Tuning a helical minibinder against acyl carrier protein

The starting design is a 93-residue minibinder that lays its second and third helices against an acyl carrier protein from Alphaproteobacteria. All structures and binding outcomes here are predicted; none is measured.

Target sequence: MSYTTLRSFISEEFAPDISPENLSDDLDLIETGIVDSLGVLKLIAFLEGEFDLNITPDELDADLYRTIGLIEAMITSKQMKVAV

Starting design: HRETIEAIERLLSNLERLRREAIRALEGSPPEDYEAIVNGFEKSAVDVLLAFLAVAKLYGDSEELQRLARERLARLEELENEVRRKARELAAQ

Predicted starting complex, target first:
């Protein structure tokens, strides 16, 4: 499944000088400073709205949002539960 | 909910201590280290922000805890701005 809207959001909101296709799945968004604490708040709101997710208190762990790869894995996992 | 309020206050107090440590580190470091120092503080700030959001989600029926969480988020933003401002000031020397 393509997560083009996720990459576009991160690029446009936090890293406008990096095009969406050039954002590495393994880039640590927090360690690099691309996403700060306000940015994590915006990211969680975007995920809930764009992908119709319910992010629970147990899923409020910074390690889950460090990389695009981790975020995509969370989206896929939660969408599969809804589809079933 | 007194224990939850105390946990929030402890998290913010610890972040205020880390802000002071980050400012000292900036003052004692070459400019090439400033980004890493600021980003290190931001990692701690993210942890505190997520704890506040978890409280907000767990206690959605409590206006008192919701207001407390929002007030503490505003203080968190102030702490982040202080660290960023210090780094910019030193870089401009």
């Amino acid at each position: 499944m393509s997560y083009t809207t996720l990459r576009s959001f991160i690029s446009e909101e936090f890293a406008p000088d990096i095009s969406p296709e050039n954002l590495s799945d393994d880039l640590d968004l927090i360690e690099t400073g691309i996403v700060d604490s306000l940015g994590v708040l915006k990211l969680i709101a975007f995920l809930e709205g764009e992908f119709d997710l319910n992010i629970t208190p147990d899923e409020l762990d910074a390690d889950l949002y460090r990389t695009i790869g981790l975020i995509e894995a969370m989206i896929t996992s939660k969408q599969m539960k809804v589809a079933v | 909910h007194r224990e939850t309020i105390e946990a929030i206050e402890r998290l913010l107090s610890n972040l205020e201590r880390l802000r002071r440590e980050a400012i000292r580190a900036l003052e004692g470091s070459p400019p090439e280290d400033y980004e890493a120092i600021v980003n290190g503080f931001e990692k701690s700030a993210v942890d505190v922000l997520l704890a506040f959001l978890a409280v907000a989600k767990l206690y959605g029926d409590s206006e008192e805890l919701q207001r407390l969480a929002r007030e503490r988020l505003a203080r968190l933003e102030e702490l982040e701005n202080e660290v960023r401002r210090k780094a910019r000031e030193l870089a401009a020397q």

Helix 2 supplies most of the interface. Its Val46, Leu49, Leu50 and Leu53 cover a greasy patch around target Ile30, Val40, Leu41 and Leu60, while binder Ala54 and Leu58 meet target Pro57. Toward one end, binder Asn39 and Lys43 engage target Glu31; toward the other, binder Lys57 pairs with target Glu48. From helix 3, Glu80 hydrogen-bonds to target Ser37 and Arg84 forms a salt bridge with target Asp36.

Each variant is built on the current lead, initially the starting design. Residues belong to the binder unless marked as the target's.

1. A54I enlarges the alanine resting on target Pro57, and R84H replaces the arginine paired with target Asp36. For this variant, binding to the target probably deteriorates. No reliable pose emerges. Crowding at 54 or a lost salt bridge, since histidine is mostly neutral, could be responsible.

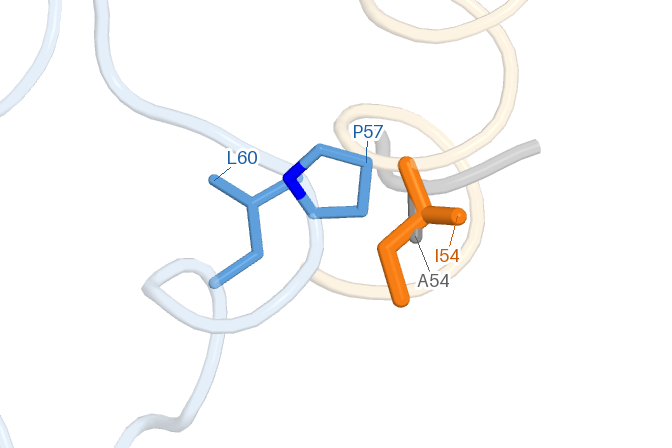
A54I beside target Pro57 and Leu60, with the old side chain gray, the new one orange and target residues blue. These views use one predicted model apiece and draw its polar contacts as dashes; only those that persist from model to model count as bonds in the text.

2. R84K changes that same partner of target Asp36 to lysine. In silico, it should raise affinity for the target, and the variant becomes the current lead. Lys84 keeps the salt bridge, so the contacts alone don't explain the gain; perhaps its smaller charged group fits more easily.

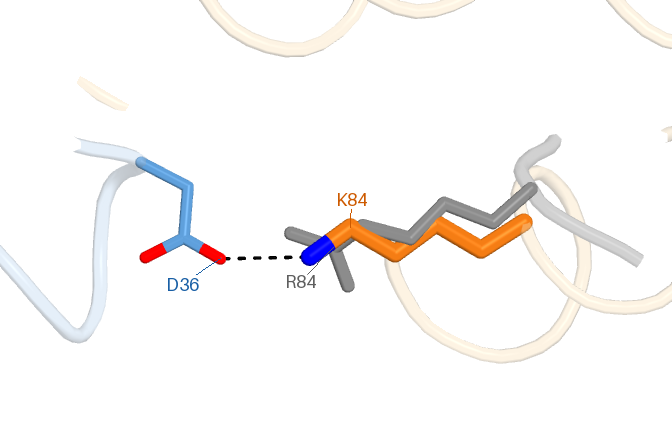
R84K beside target Asp36.

3. N39Y replaces an asparagine hydrogen-bonded to the backbone of target Glu31, while A54M lengthens the alanine, which now sits against target Leu60. Computationally, this binder binds very unfavorably compared with the current lead. Its placement is uncertain, but losing the short polar side chain or adding bulk at either site could spoil the fit.

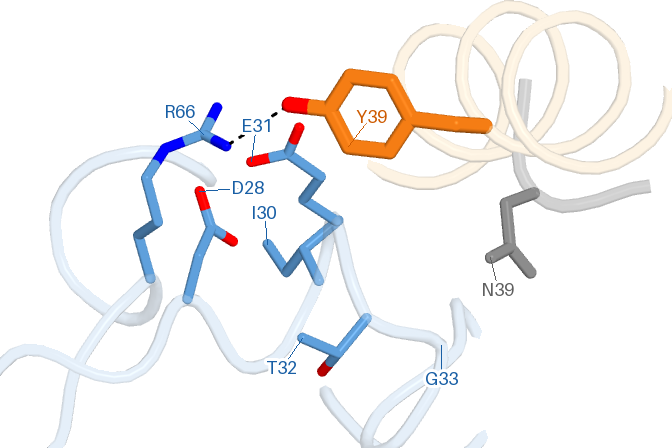
N39Y near target Ile30, Glu31, Thr32 and Arg66.

4. L50W and L58W put tryptophan in place of two leucines, the first nestled among target Val40, Leu60, Asp61 and Ala62, the second on target Pro57. Against the current lead, the variant loses heavily on predicted affinity. There is no trustworthy pose to inspect, though the large rings may hold helix 2 off the surface.

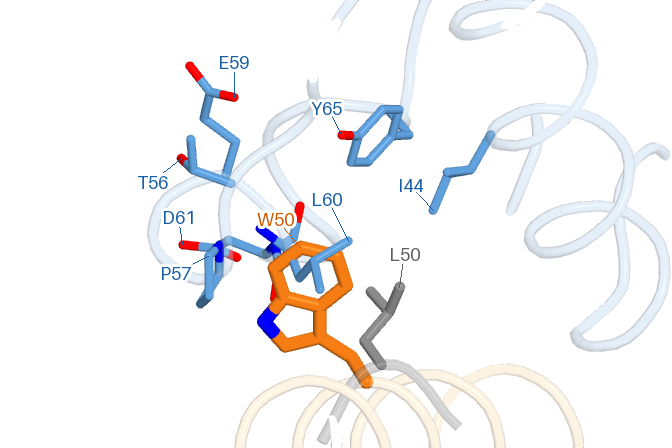
L50W overlaid on the earlier design's pose, near target Ile44, Leu60, Asp61 and Tyr65.

5. L50F alone changes the leucine contacting target Val40, Leu60, Asp61 and Ala62. For this variant, modelled binding probably weakens. Phe50 keeps those neighbors and also reaches target Tyr65, while Leu49 picks up target Val40. Extra contact need not mean better fit: a flat ring may match this spot less well than leucine.

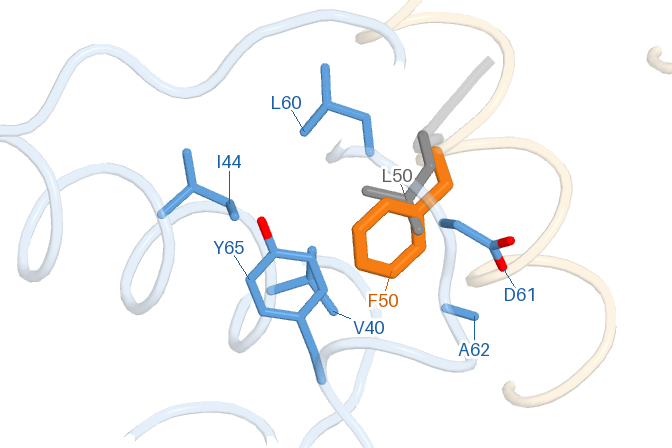
L50F among target Val40, Leu60, Asp61, Ala62 and Tyr65.

6. A54G removes the methyl touching target Leu60. K57Y replaces a lysine that pairs with target Glu48, hydrogen-bonds to the backbone of target Ile55 and lies along target Ile55, Pro57 and Leu60. In silico, the pair should lower affinity sharply. No convincing complex results. Tyrosine cannot supply the salt bridge and glycine tends to loosen helices, so either could contribute.

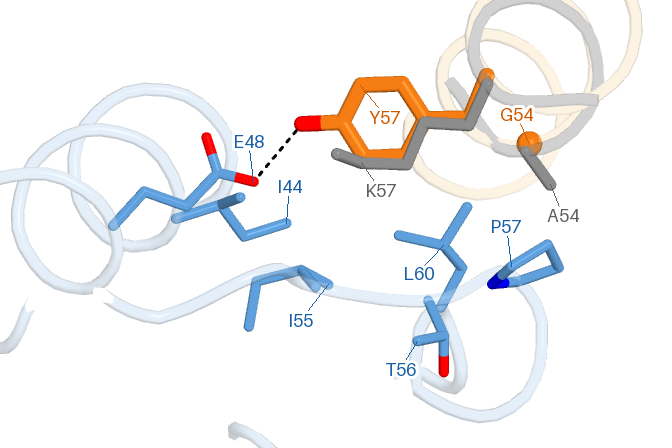
K57Y and A54G near target Glu48, Ile55, Pro57 and Leu60.

7. K57R exchanges the same lysine, keeping a positive charge opposite target Glu48. Computationally, this binder binds comparably to the current lead, which stays in place. Arg57 preserves the salt bridge and backbone hydrogen bond but gives up the packing. The polar contacts may be enough in this background.

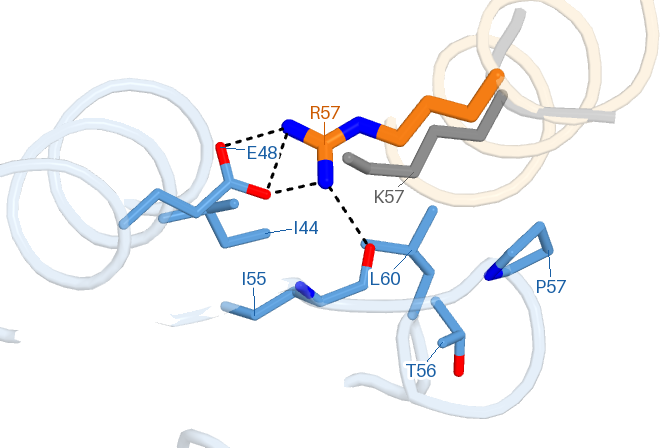
K57R beside target Glu48, Ile55, Pro57 and Leu60.

8. A45L enlarges an alanine that only grazes target Ser37, and L50Y replaces the leucine set against target Val40 and Leu60 through Ala62. Against the current lead, the variant is predicted to lose badly on affinity. Its pose is unresolved. A ring at 50 is a plausible culprit given L50F, but Leu45 may add to the cost.

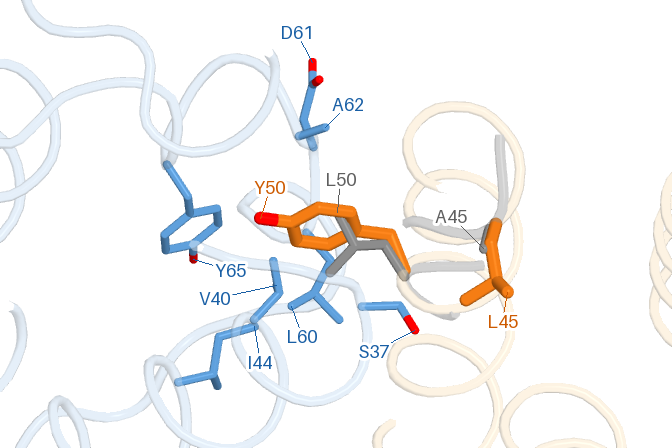
L50Y and A45L overlaid on the earlier design's pose, near target Ser37, Val40, Leu60 and Tyr65.

9. N39D puts a charge on the residue bonded to the backbone of target Glu31, and A54T adds a branch beside target Leu60. For this variant, predicted binding deteriorates greatly. No dependable pose is available. Aspartate cannot donate asparagine's hydrogen bond and may repel the nearby glutamate, while threonine suits helices less well than alanine.

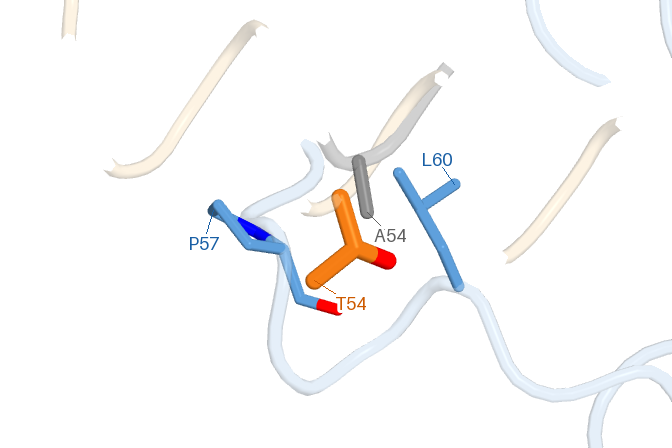
A54T overlaid on the earlier design's pose, beside target Pro57 and Leu60.

10. K43A removes a salt bridge to target Glu31, and L49A trims a leucine lying on target Ser37 and Leu41. In silico, these mutations should raise affinity substantially, and both carry forward. Ala43 just brushes target Ile30, and Ala49 keeps the leucine's partners. Val46 gains target Asp36 and Leu73 gains target Leu41, though Glu80 now sits near the like charge of target Asp36. Smaller side chains may let the helices settle closer, but neither mutation can be credited alone.

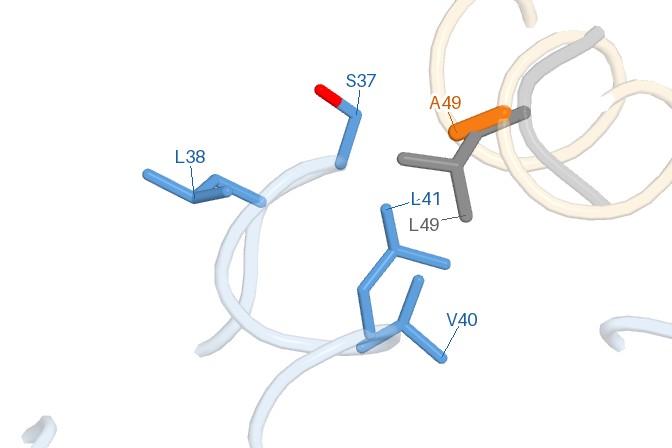
L49A beside target Ser37, Leu38, Val40 and Leu41.

11. E80R reverses the charge of that glutamate near target Asp36, which hydrogen-bonds to both the backbone and side chain of target Ser37. Computationally, this binder binds unfavorably compared with the current lead. Arg80 gains a salt bridge to target Asp36 but loses the backbone bond, and Ala49 slips off target Ser37. Glutamate's hold on the serine seems worth more than fixing the charge mismatch.

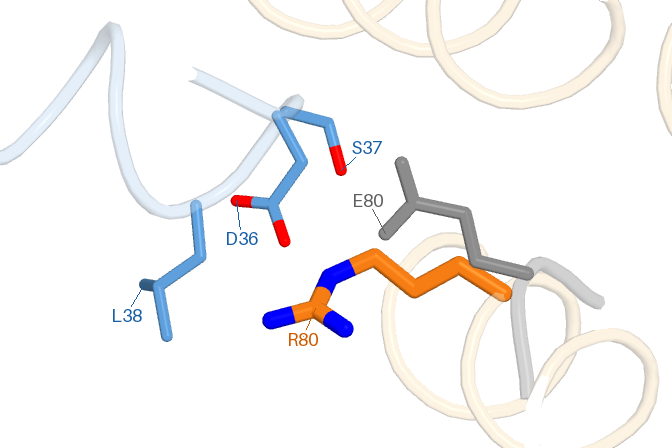
E80R beside target Asp36, Ser37 and Leu38.

12. L73M changes the helix 3 leucine touching target Leu41. Against the current lead, the variant ties on predicted affinity and is not kept. Met73 holds target Leu41 and adds target Ser37, suggesting that either hydrophobic side chain serves here.

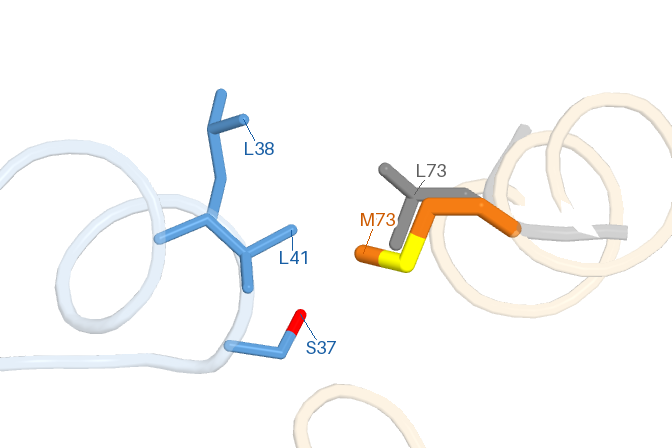
L73M near target Ser37, Leu38 and Leu41.

13. A54F places a ring where alanine now only skims target Pro57 and Leu60. For this variant, binding is expected to deteriorate. Phe54 does contact target Pro57, but Lys57 and Leu58 both lose that proline, and Lys57 also loses target Leu60. The ring apparently makes room by displacing its neighbors.

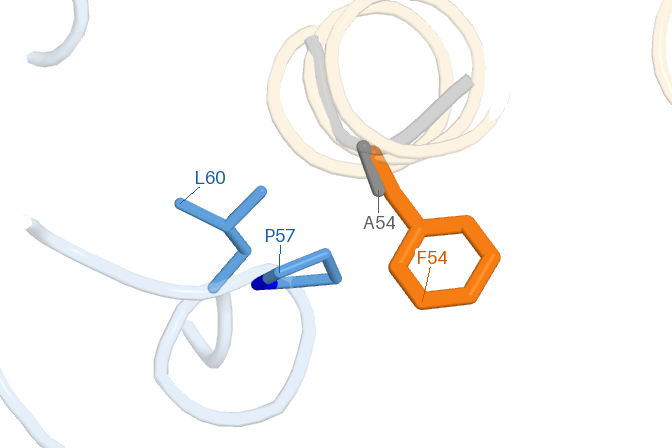
A54F beside target Pro57 and Leu60.

14. A69V alters a helix 3 alanine with no consistent target contact. In silico, it should raise affinity, and it joins the current lead. Val69 makes no lasting contact either, so the interface offers no explanation. An effect on the binder's own packing is possible.

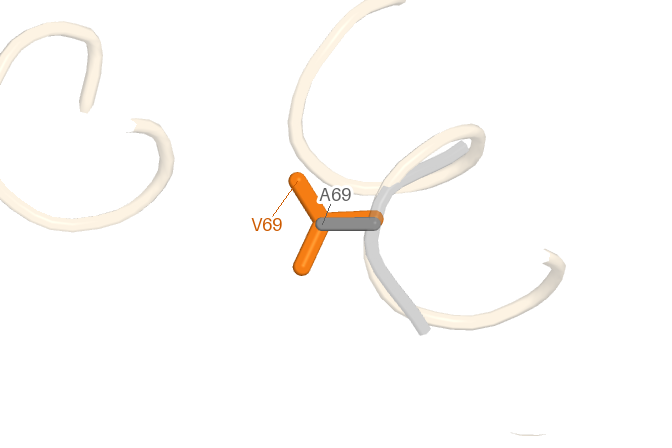
A69V, with no target residue close enough to draw.

15. D47T changes an aspartate at the fringe of target Ala62, and L50I reshapes the leucine against target Val40 and Leu60 through Ala62. Computationally, this binder compares very unfavorably with the current lead. Thr47 remains marginal, and Ile50 loses target Asp61. That seems little for so large a drop; two beta-branched residues may also destabilize helix 2.

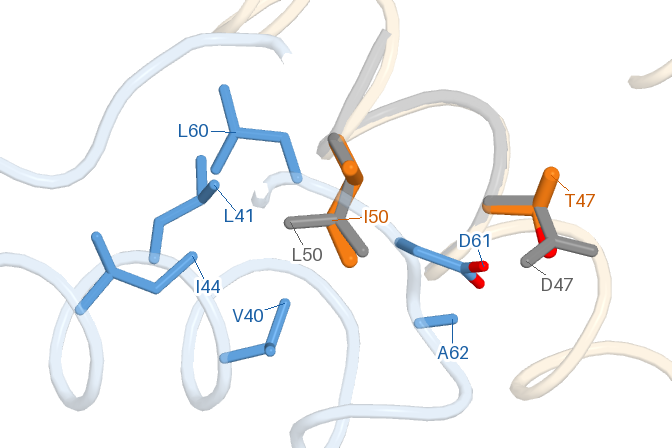
L50I and D47T near target Val40, Leu60, Asp61 and Ala62.

16. K57R returns in the updated background, where lysine still bonds to target Glu48 and Ile55 and rests on target Pro57 and Leu60. Against the current lead, the variant loses on computed affinity. Arginine again keeps the polar contacts and sheds the packing, but now Ala49 also leaves target Ser37. Given the earlier tie, the cost seems to depend on how the rest of the binder sits.

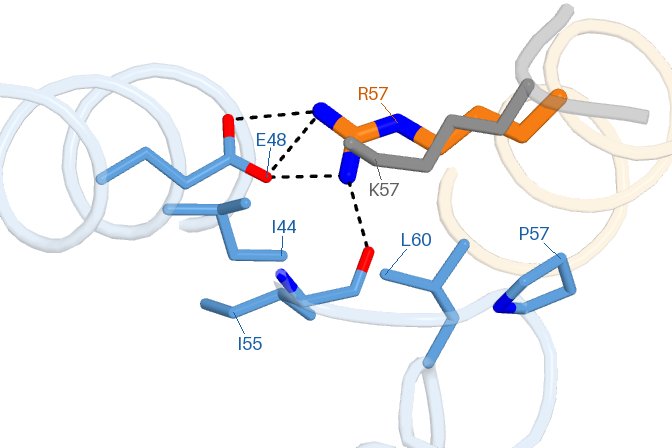
K57R near target Ile44, Glu48, Ile55, Pro57 and Leu60.

17. E42I replaces a glutamate close to the negative charge of target Asp36, and L76I changes a leucine in glancing contact with target Ser37. For this variant, modelled binding probably improves, and both mutations are kept. Ile42 rests against target Asp36, Ile76 stays peripheral, and Glu80 adds packing with target Ser37. Some contacts lapse, including Val46 with target Ser37 and Ala49 with target Leu41. Relief of repulsion at 42 is a likely reason, although it is not tested alone.

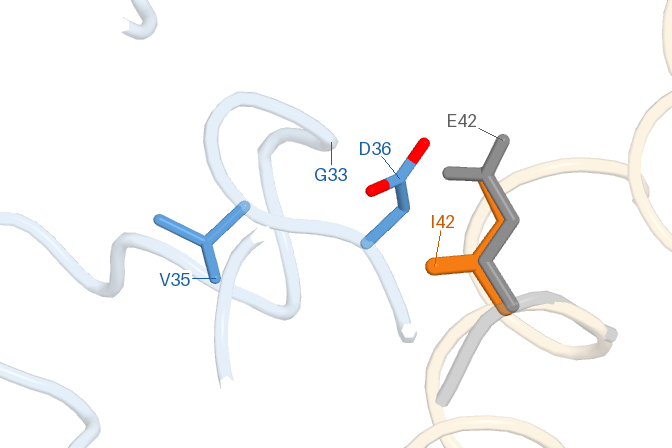
E42I beside target Gly33, Val35 and Asp36.

18. L53T shortens a leucine covering target Leu41, Ile44 and Leu60, while E80R replaces the glutamate bonded to target Ser37. In silico, the combination should lower affinity severely. The binder cannot be placed reliably. E80R is already unfavorable alone in an earlier background, and a small polar residue over the greasy patch plausibly compounds the loss.

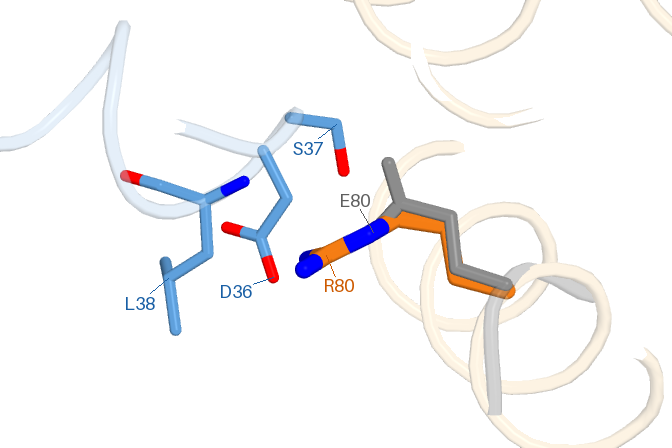
E80R overlaid on the earlier design's pose, beside target Asp36, Ser37 and Leu38.

19. L58F enlarges the leucine on target Pro57, and E80T shortens the glutamate that touches target Asp36 and hydrogen-bonds to target Ser37. Computationally, this binder binds far less favorably than the current lead. Phe58 spreads over target Thr56, Pro57 and Leu60, but Thr80 scarcely reaches the target. The missing hydrogen bonds are the likelier cause, though the ring may share the blame.

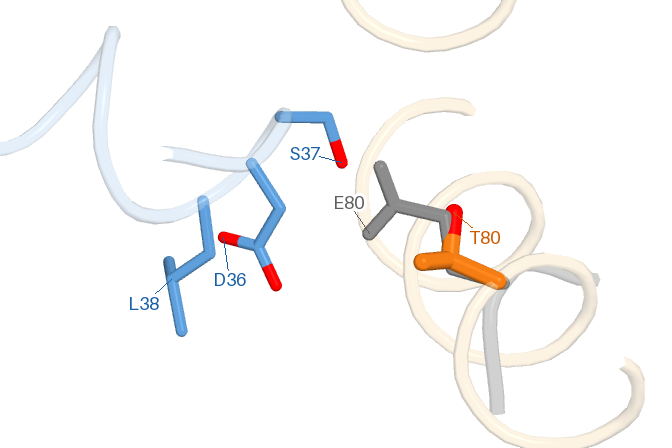
E80T beside target Asp36, Ser37 and Leu38.

The best design overall is variant 17, carrying E42I, K43A, L49A, A69V, L76I and R84K. It is predicted to bind far better than the start, with a confidently modelled interface.

Final design: HRETIEAIERLLSNLERLRREAIRALEGSPPEDYEAIVNGFIASAVDVALAFLAVAKLYGDSEELQRLVRERLARIEELENEVKRKARELAAQ

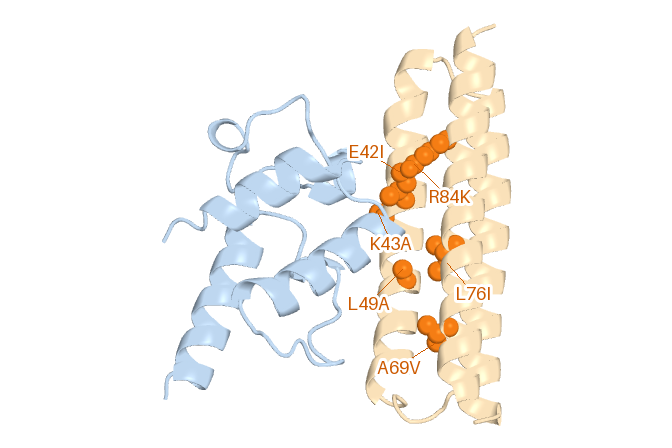
The whole final complex, with the target pale blue, the binder pale orange and side chains that differ from the start as orange spheres.

For this target, the predictions favor an aliphatic stripe on helix 2, with Val46, Leu50 and Leu53 over the hydrophobic patch and Leu58 on target Pro57. Every replacement of Leu50 or Ala54, alone or paired, fares worse. Alanines at 43 and 49 are favored as a pair, so trimming side chains is worth considering even at the price of a salt bridge.

Around that stripe, the preferred designs keep specific polar contacts: Asn39 to the backbone of target Glu31, Lys57 to target Glu48 and Ile55, and Glu80 to target Ser37. Beside target Asp36, they favor lysine at 84 and an uncharged isoleucine at 42, the latter tested only with Ile76. Position 73 accepts leucine or methionine, and valine at 69 seems to help indirectly. The predictions argue against aromatic rings at 50, bulk at 54, and trading Glu80's hydrogen bonds for a more obvious charge match.